# Fitting a nanobody to a hydrophobic patch among acidic residues

A surface that mixes exposed leucines and isoleucines with aspartates and glutamates poses a double problem: a binder must cover the hydrocarbon while leaving each carboxylate either water or a polar partner. Our example is the cytochrome b5 heme-binding domain of *Chlorella vulgaris* nitrate reductase [NADH], paired with a 116-residue nanobody. All structures and binding effects here are computed predictions, not experimental findings.

Target sequence: AKSFTMAEVETHTTMESAWFVVDGKVYDATPFLKDHPGGADSILLVAGIDATDEFNAIHSLKAKKQLLEYYIGELA

Starting nanobody: QLQLVESGGGLVQAGGSMRLSCAASGSISGYLMGWHRQAPGKQRELVAAIRGEFTLYDDSVKGRFTISRDNTKNTVYLQMNSLKVEDTAVYYCARGRSVYGRKGYWGQGTQVTVSS

Folding the sequences together gives this model.
Amino acid sequence: AKSFTMAEVETHTTMESAWFVVDGKVYDATPFLKDHPGGADSILLVAGIDATDEFNAIHSLKAKKQLLEYYIGELA
Amino acid sequence: QLQLVESGGGLVQAGGSMRLSCAASGSISGYLMGWHRQAPGKQRELVAAIRGEFTLYDDSVKGRFTISRDNTKNTVYLQMNSLKVEDTAVYYCARGRSVYGRKGYWGQGTQVTVSS
């Protein structure tokens, strides 16, 4: 899998490019923003940061399955 | 080490209101701050979170609870209105990791008890 640094992840904080980290995995949620504009606040809340604790406290199988679609690699 | 201290909990009648405060010993500006709660026998769950202008609420509290912050006082608040017995829990303030491999910080918790 492709590796990314946290410094790189931290630059992806906008509607045009939004990434976040869960459990050491990097997700590019930019396509989600295009498909679900009403959900932008939730993504921008976590854009550019490690959101492992928050994501794992939101228990939803649907959300976890959707998250897999946006996986792009691992943190180095 | 960052310390988070919750206050404002207690006993309240159903339908009532309560405001929780979380005083941080360091800056909260730019961090994802949140309120979690844990009822006996249940998993700790995220209630509300805030970072910058963005907020997130659990569906069970939308329209009743409001998270806010005062960066100059390094304090996060949870205004809880229209309280239900189901809101009874220990409420914890948290500062998220932000940087991978770093530990999130948690307060010791404040008890909220809603009586019918």

Numbering runs sequentially along each chain, without an antibody scheme. Each round mutates the parent, meaning the best design so far.

## Round 1: L56Y

Binder L56, in CDR2, rests against target L45. The predicted outcome of L56Y is a large loss of binding. The model finds no reliable placement for the variant, perhaps because a rigid ring fits poorly here. The parent stays.

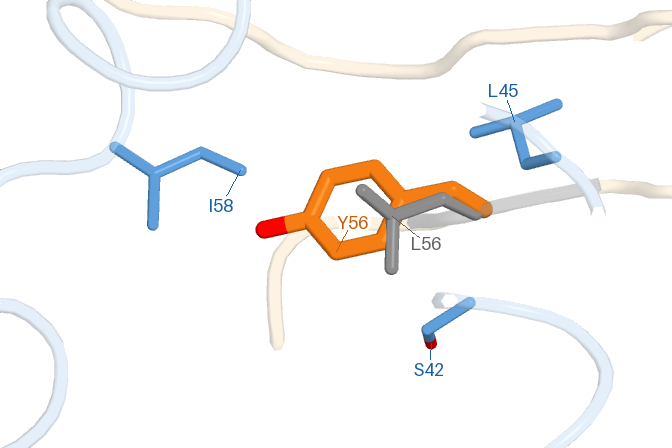
L56Y overlaid on the parent's pose near target S42, L45 and I58, with the old side chain gray, the new one orange and target residues blue. Throughout, dashed lines are the polar contacts of just the one model drawn; the text follows the consensus of the predictions, so the two can differ.

## Round 2: F54D

Binder F54, also in CDR2, covers target D41, L44 and L45. According to the model, F54D sharply decreases binding, and no convincing complex emerges. Aspartate probably both uncovers the leucines and repels target D41. F54 is retained.

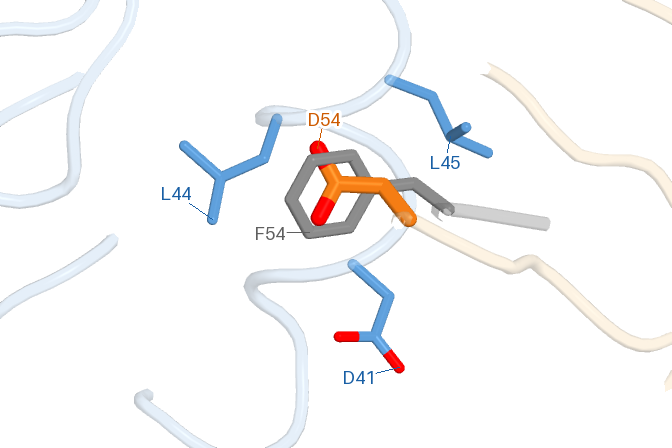
F54D beside target D41, L44 and L45.

## Round 3: G96A

Binder G96, in CDR3, only grazes target E54. G96A is predicted to make a much worse binder, with no dependable pose. The loop may need glycine's small size or backbone freedom. The mutation is dropped.

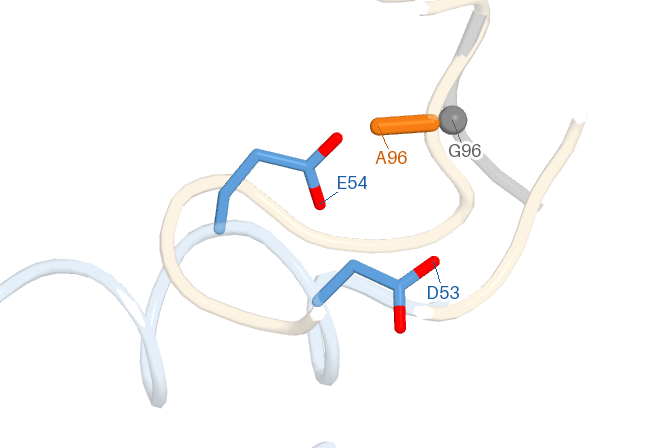
G96A laid onto the parent's pose, with target D53 and E54.

## Round 4: L32Y

Binder L32, in CDR1, sits against target L45, I49 and E54. Consider L32Y, which greatly worsens modelled binding. Its placement is uncertain, but tyrosine is plausibly too bulky for this space. L32 stays.

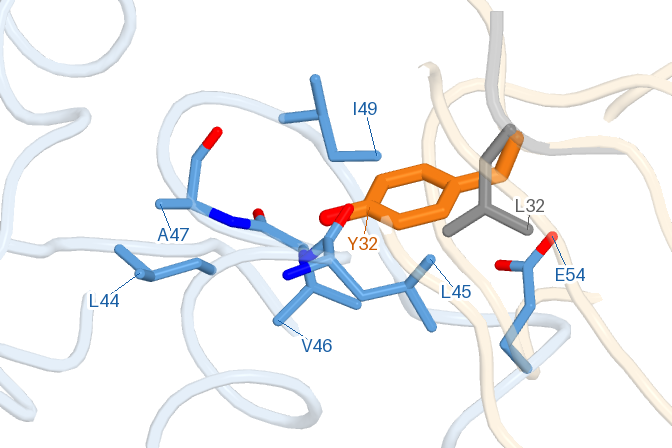
L32Y on the parent's pose, among target L44, L45, V46, A47, I49 and E54.

## Round 5: A49V/L56Y

In the binder's CDR2, A49 brushes target L45, which L56 contacts more fully. The computed outcome of A49V/L56Y is a large loss, without a trustworthy pose. L56Y already does this alone, so we learn only that A49V fails to rescue it. Neither is kept.

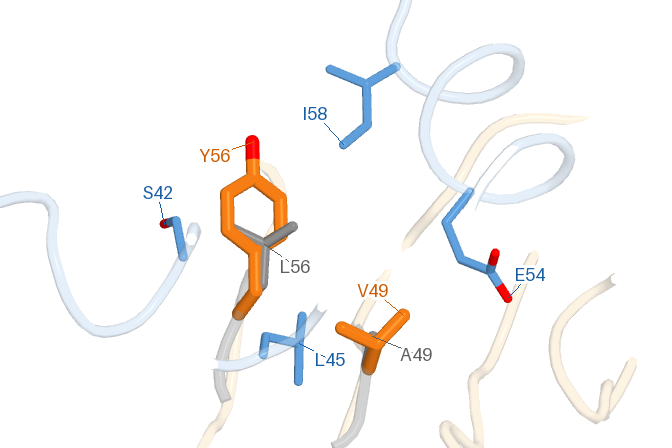
A49V/L56Y superposed on the parent's pose, with target S42, L45, E54 and I58.

## Round 6: R97Y

Binder R97, in CDR3, lies along target D50, T52 and D53, forming a salt bridge with the last. According to the model, R97Y strongly decreases binding and leaves the pose unresolved. Removing a positive charge from this acidic patch is the likely cost. The parent stands.

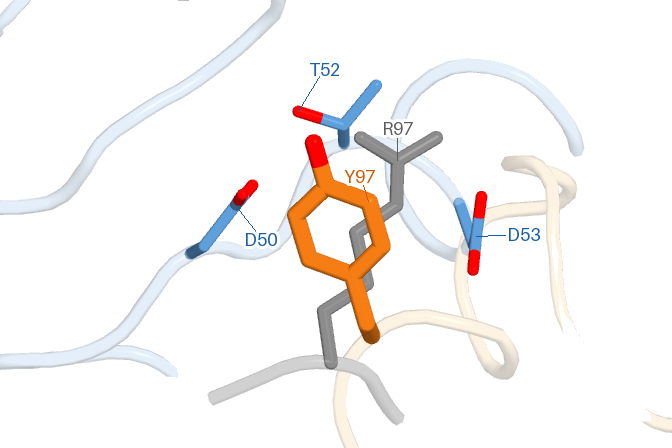
R97Y on the parent's pose, beside target D50, T52 and D53.

## Round 7: L56M/V99A

Binder L56 contacts target L45, while V99, in CDR3, barely reaches target E10. L56M/V99A is predicted to make a better binder and becomes the parent.

M56 lightly touches target S42 and L45, A99 settles against target E10, and binder Y100 trades target L75 for E10. This round alone cannot assign credit to either mutation.

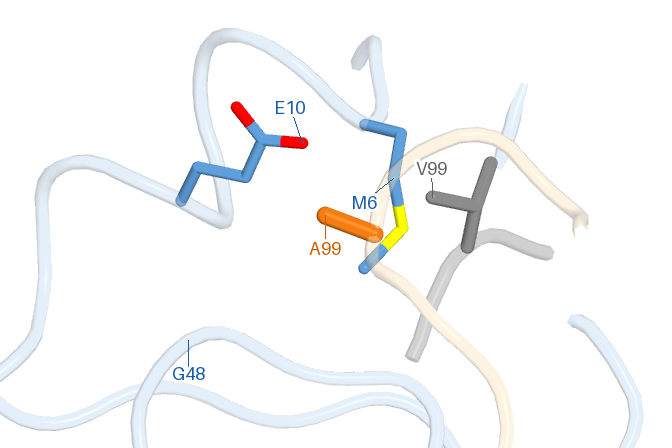
V99A with target M6, E10 and G48.

## Round 8: A99V

Binder A99 rests on target E10. Consider the reversal A99V, which improves predicted binding and is carried forward.

V99 skims target M6, E10 and D50. Binder S98 gains a backbone hydrogen bond with target D50, while binder R97 loses a salt bridge to it. Binder Y100 leaves target E10 for G24 and L75, so valine may seat the loop better. The new parent differs from the start only by L56M, which isolates methionine as favorable.

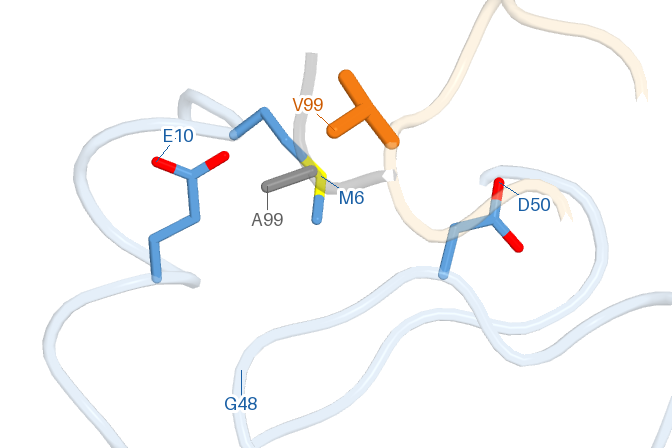
A99V with target M6, E10, G48 and D50.

## Round 9: M56Q

Binder M56 makes glancing contact with target S42 and L45. The predicted outcome of M56Q is a large loss of binding, with no settled pose, so M56 stays. Glutamine is similar in length but polar. Taken with leucine and tyrosine, it suggests a preference for a flexible, nonpolar side chain.

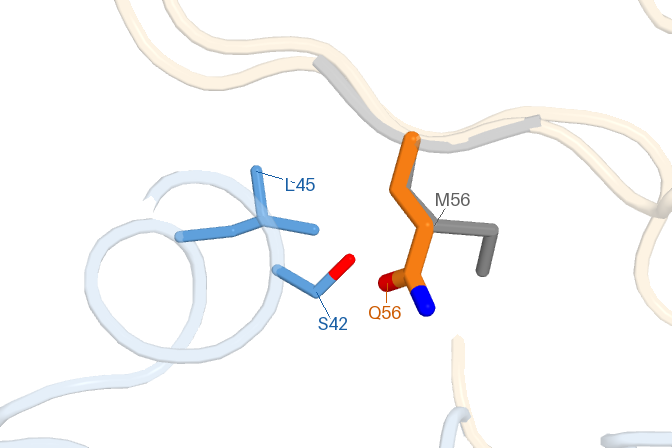
M56Q overlaid on the parent's pose near target S42 and L45.

## Round 10: R97K

Binder R97 contacts target D50 and T52 and pairs with target D53. According to the model, R97K greatly decreases binding, and the parent stays.

Lysine forms its salt bridge with target D50 instead. Hydrogen bonds from binder R51 to target L44 and from binder S98 to target D50 disappear. Charge alone seems insufficient: arginine's reach may keep the surrounding interface aligned.

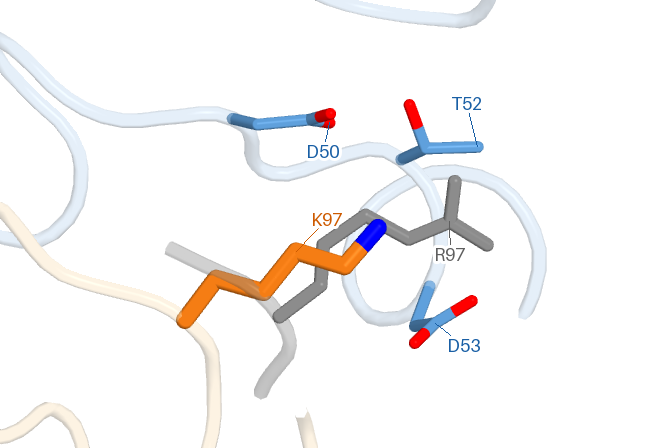
R97K beside target D50, T52 and D53.

## Round 11: F54Y

Binder F54 lies over target D41, L44 and L45. F54Y is expected to make a worse binder and is set aside.

The ring keeps the same partners, but framework contacts shift around target H59, binder S98 loses its bond to target D50, and binder Y100 leaves target G24. The hydroxyl may be awkward to bury, consistent with the larger penalty for aspartate.

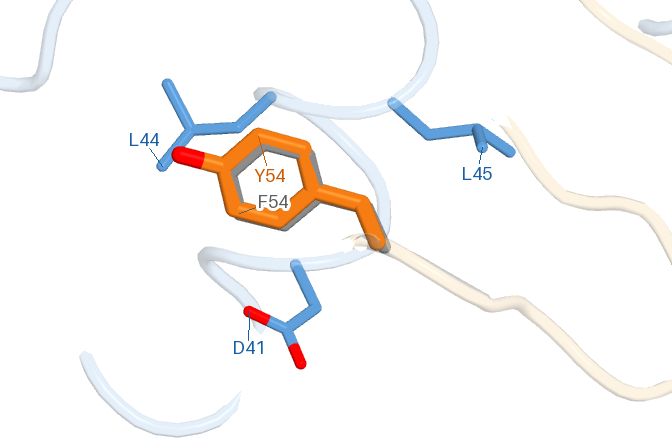
F54Y against target D41, L44 and L45.

## Round 12: L32V/Y100N

Binder L32 touches target L45, I49 and E54, while Y100, in CDR3, meets target G24, D50 and L75. Consider L32V/Y100N, which worsens predicted binding and is not kept.

V32 no longer reaches target I49, and N100 holds no persistent contact. Both smaller side chains give up packing, so either or both could be responsible.

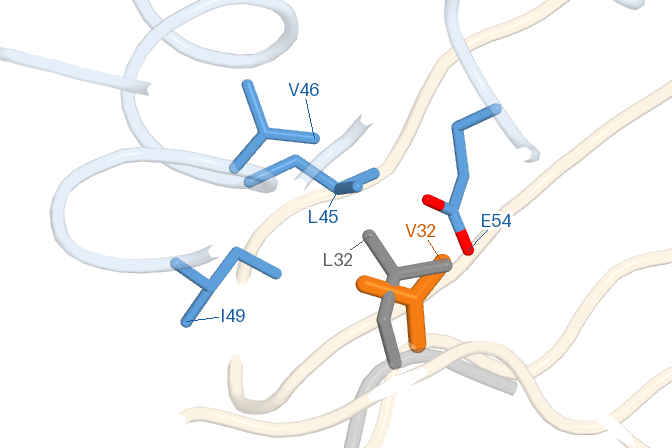
L32V with target L45, V46, I49 and E54.

## Round 13: S98R

Binder S98, in CDR3, hydrogen-bonds to target D50, backbone to backbone. The predicted outcome of S98R is improved binding, making this variant the parent.

R98 preserves that bond and adds packing against target I49. In the binder's framework, Q43 and R44 engage target H59 in place of binder E45, and binder L46 meets target I58. Arginine's long hydrocarbon stem probably helps. Its charge may also suit the acidic surface, although no new salt bridge appears.

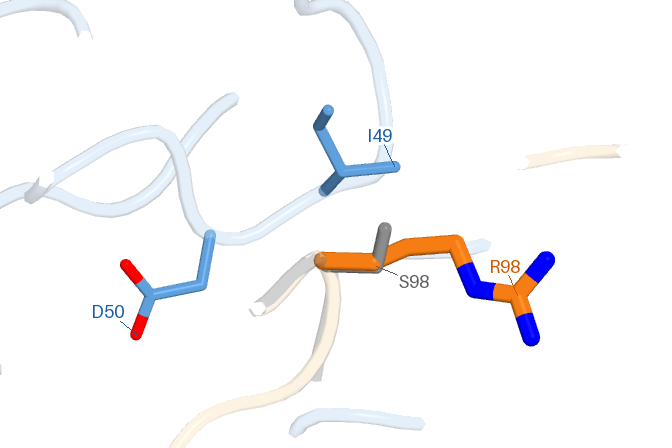
S98R beside target I49 and D50.

## Round 14: G96A

Binder G96 now lightly contacts target D53 and E54. According to the model, G96A sharply decreases binding in this parent too, so glycine stays.

A96 grazes target I49, D50 and E54. Some contacts appear elsewhere, but binder R51 loses target L44 and I49, and binder L46 loses target A57. The added methyl seems to push the interface out of register.

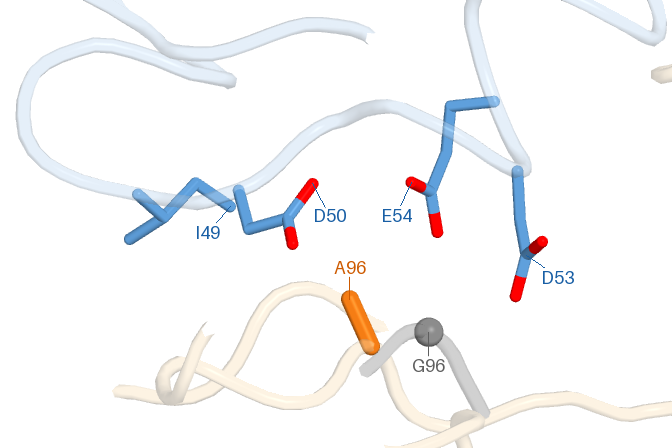
G96A among target I49, D50, D53 and E54.

## Round 15: A49V/Y100V

Binder A49 just reaches target L45, and binder Y100 leans on target G24 and L75. A49V/Y100V is predicted to make a far worse binder, which cannot be placed reliably. Crowding at 49 and lost aromatic packing at 100 are both plausible, but neither is isolated. The parent stands.

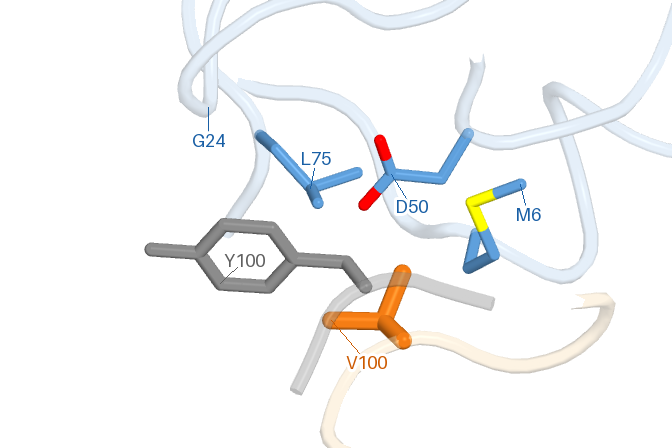
Y100V with target M6, G24, D50 and L75.

## Round 16: R97K/R98F

Binder R97 engages target D50, T52 and D53, while binder R98 contacts target I49 and the D50 backbone. Consider R97K/R98F, which greatly worsens modelled binding and yields no credible pose. R97K alone is very costly in an earlier parent, so phenylalanine's effect remains unknown. Neither is adopted.

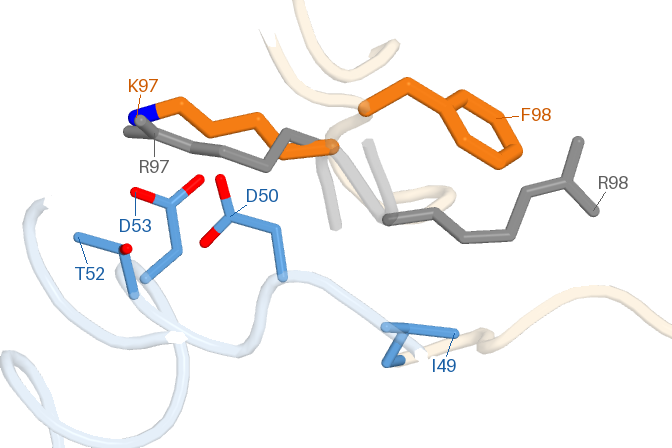
R97K/R98F with target I49, D50, T52 and D53.

## What this target wants from a binder

The best design is the round 13 variant, L56M/S98R relative to the start. Its predicted binding is far better than the start's, and its interface is modelled with confidence.

Final nanobody: QLQLVESGGGLVQAGGSMRLSCAASGSISGYLMGWHRQAPGKQRELVAAIRGEFTMYDDSVKGRFTISRDNTKNTVYLQMNSLKVEDTAVYYCARGRRVYGRKGYWGQGTQVTVSS

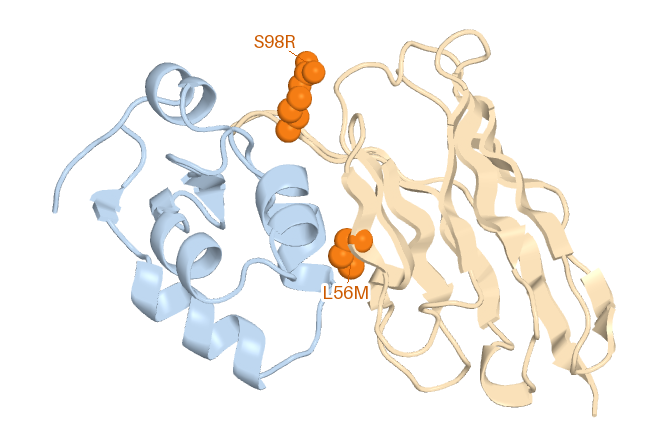
The final complex, with the target pale blue, the binder pale orange and the L56M and S98R side chains as orange spheres.

Around target L44, L45 and I49, the predictions favor closely fitted nonpolar binder residues: leucine at 32, phenylalanine at 54 and flexible methionine at 56. Binder R51 hydrogen-bonds to the target backbone here, and framework Q43, R44 and L46 meet the target's A57 to H59 stretch, though these positions are never varied.

Along target D50 to D53, the predictions favor a CDR3 with glycine at 96, arginine at 97 for the salt bridge, and arginine at 98 for packing alongside the backbone bond. Valine is preferred to alanine at 99. Tyrosine at 100 appears useful, but is only ever changed alongside another residue.

The predictions argue against tyrosine at binder positions 32 and 56, added polarity at 54 or 56, and even a methyl at 96. They also disfavor lysine at 97, where the side chain's shape seems to matter as well as its charge.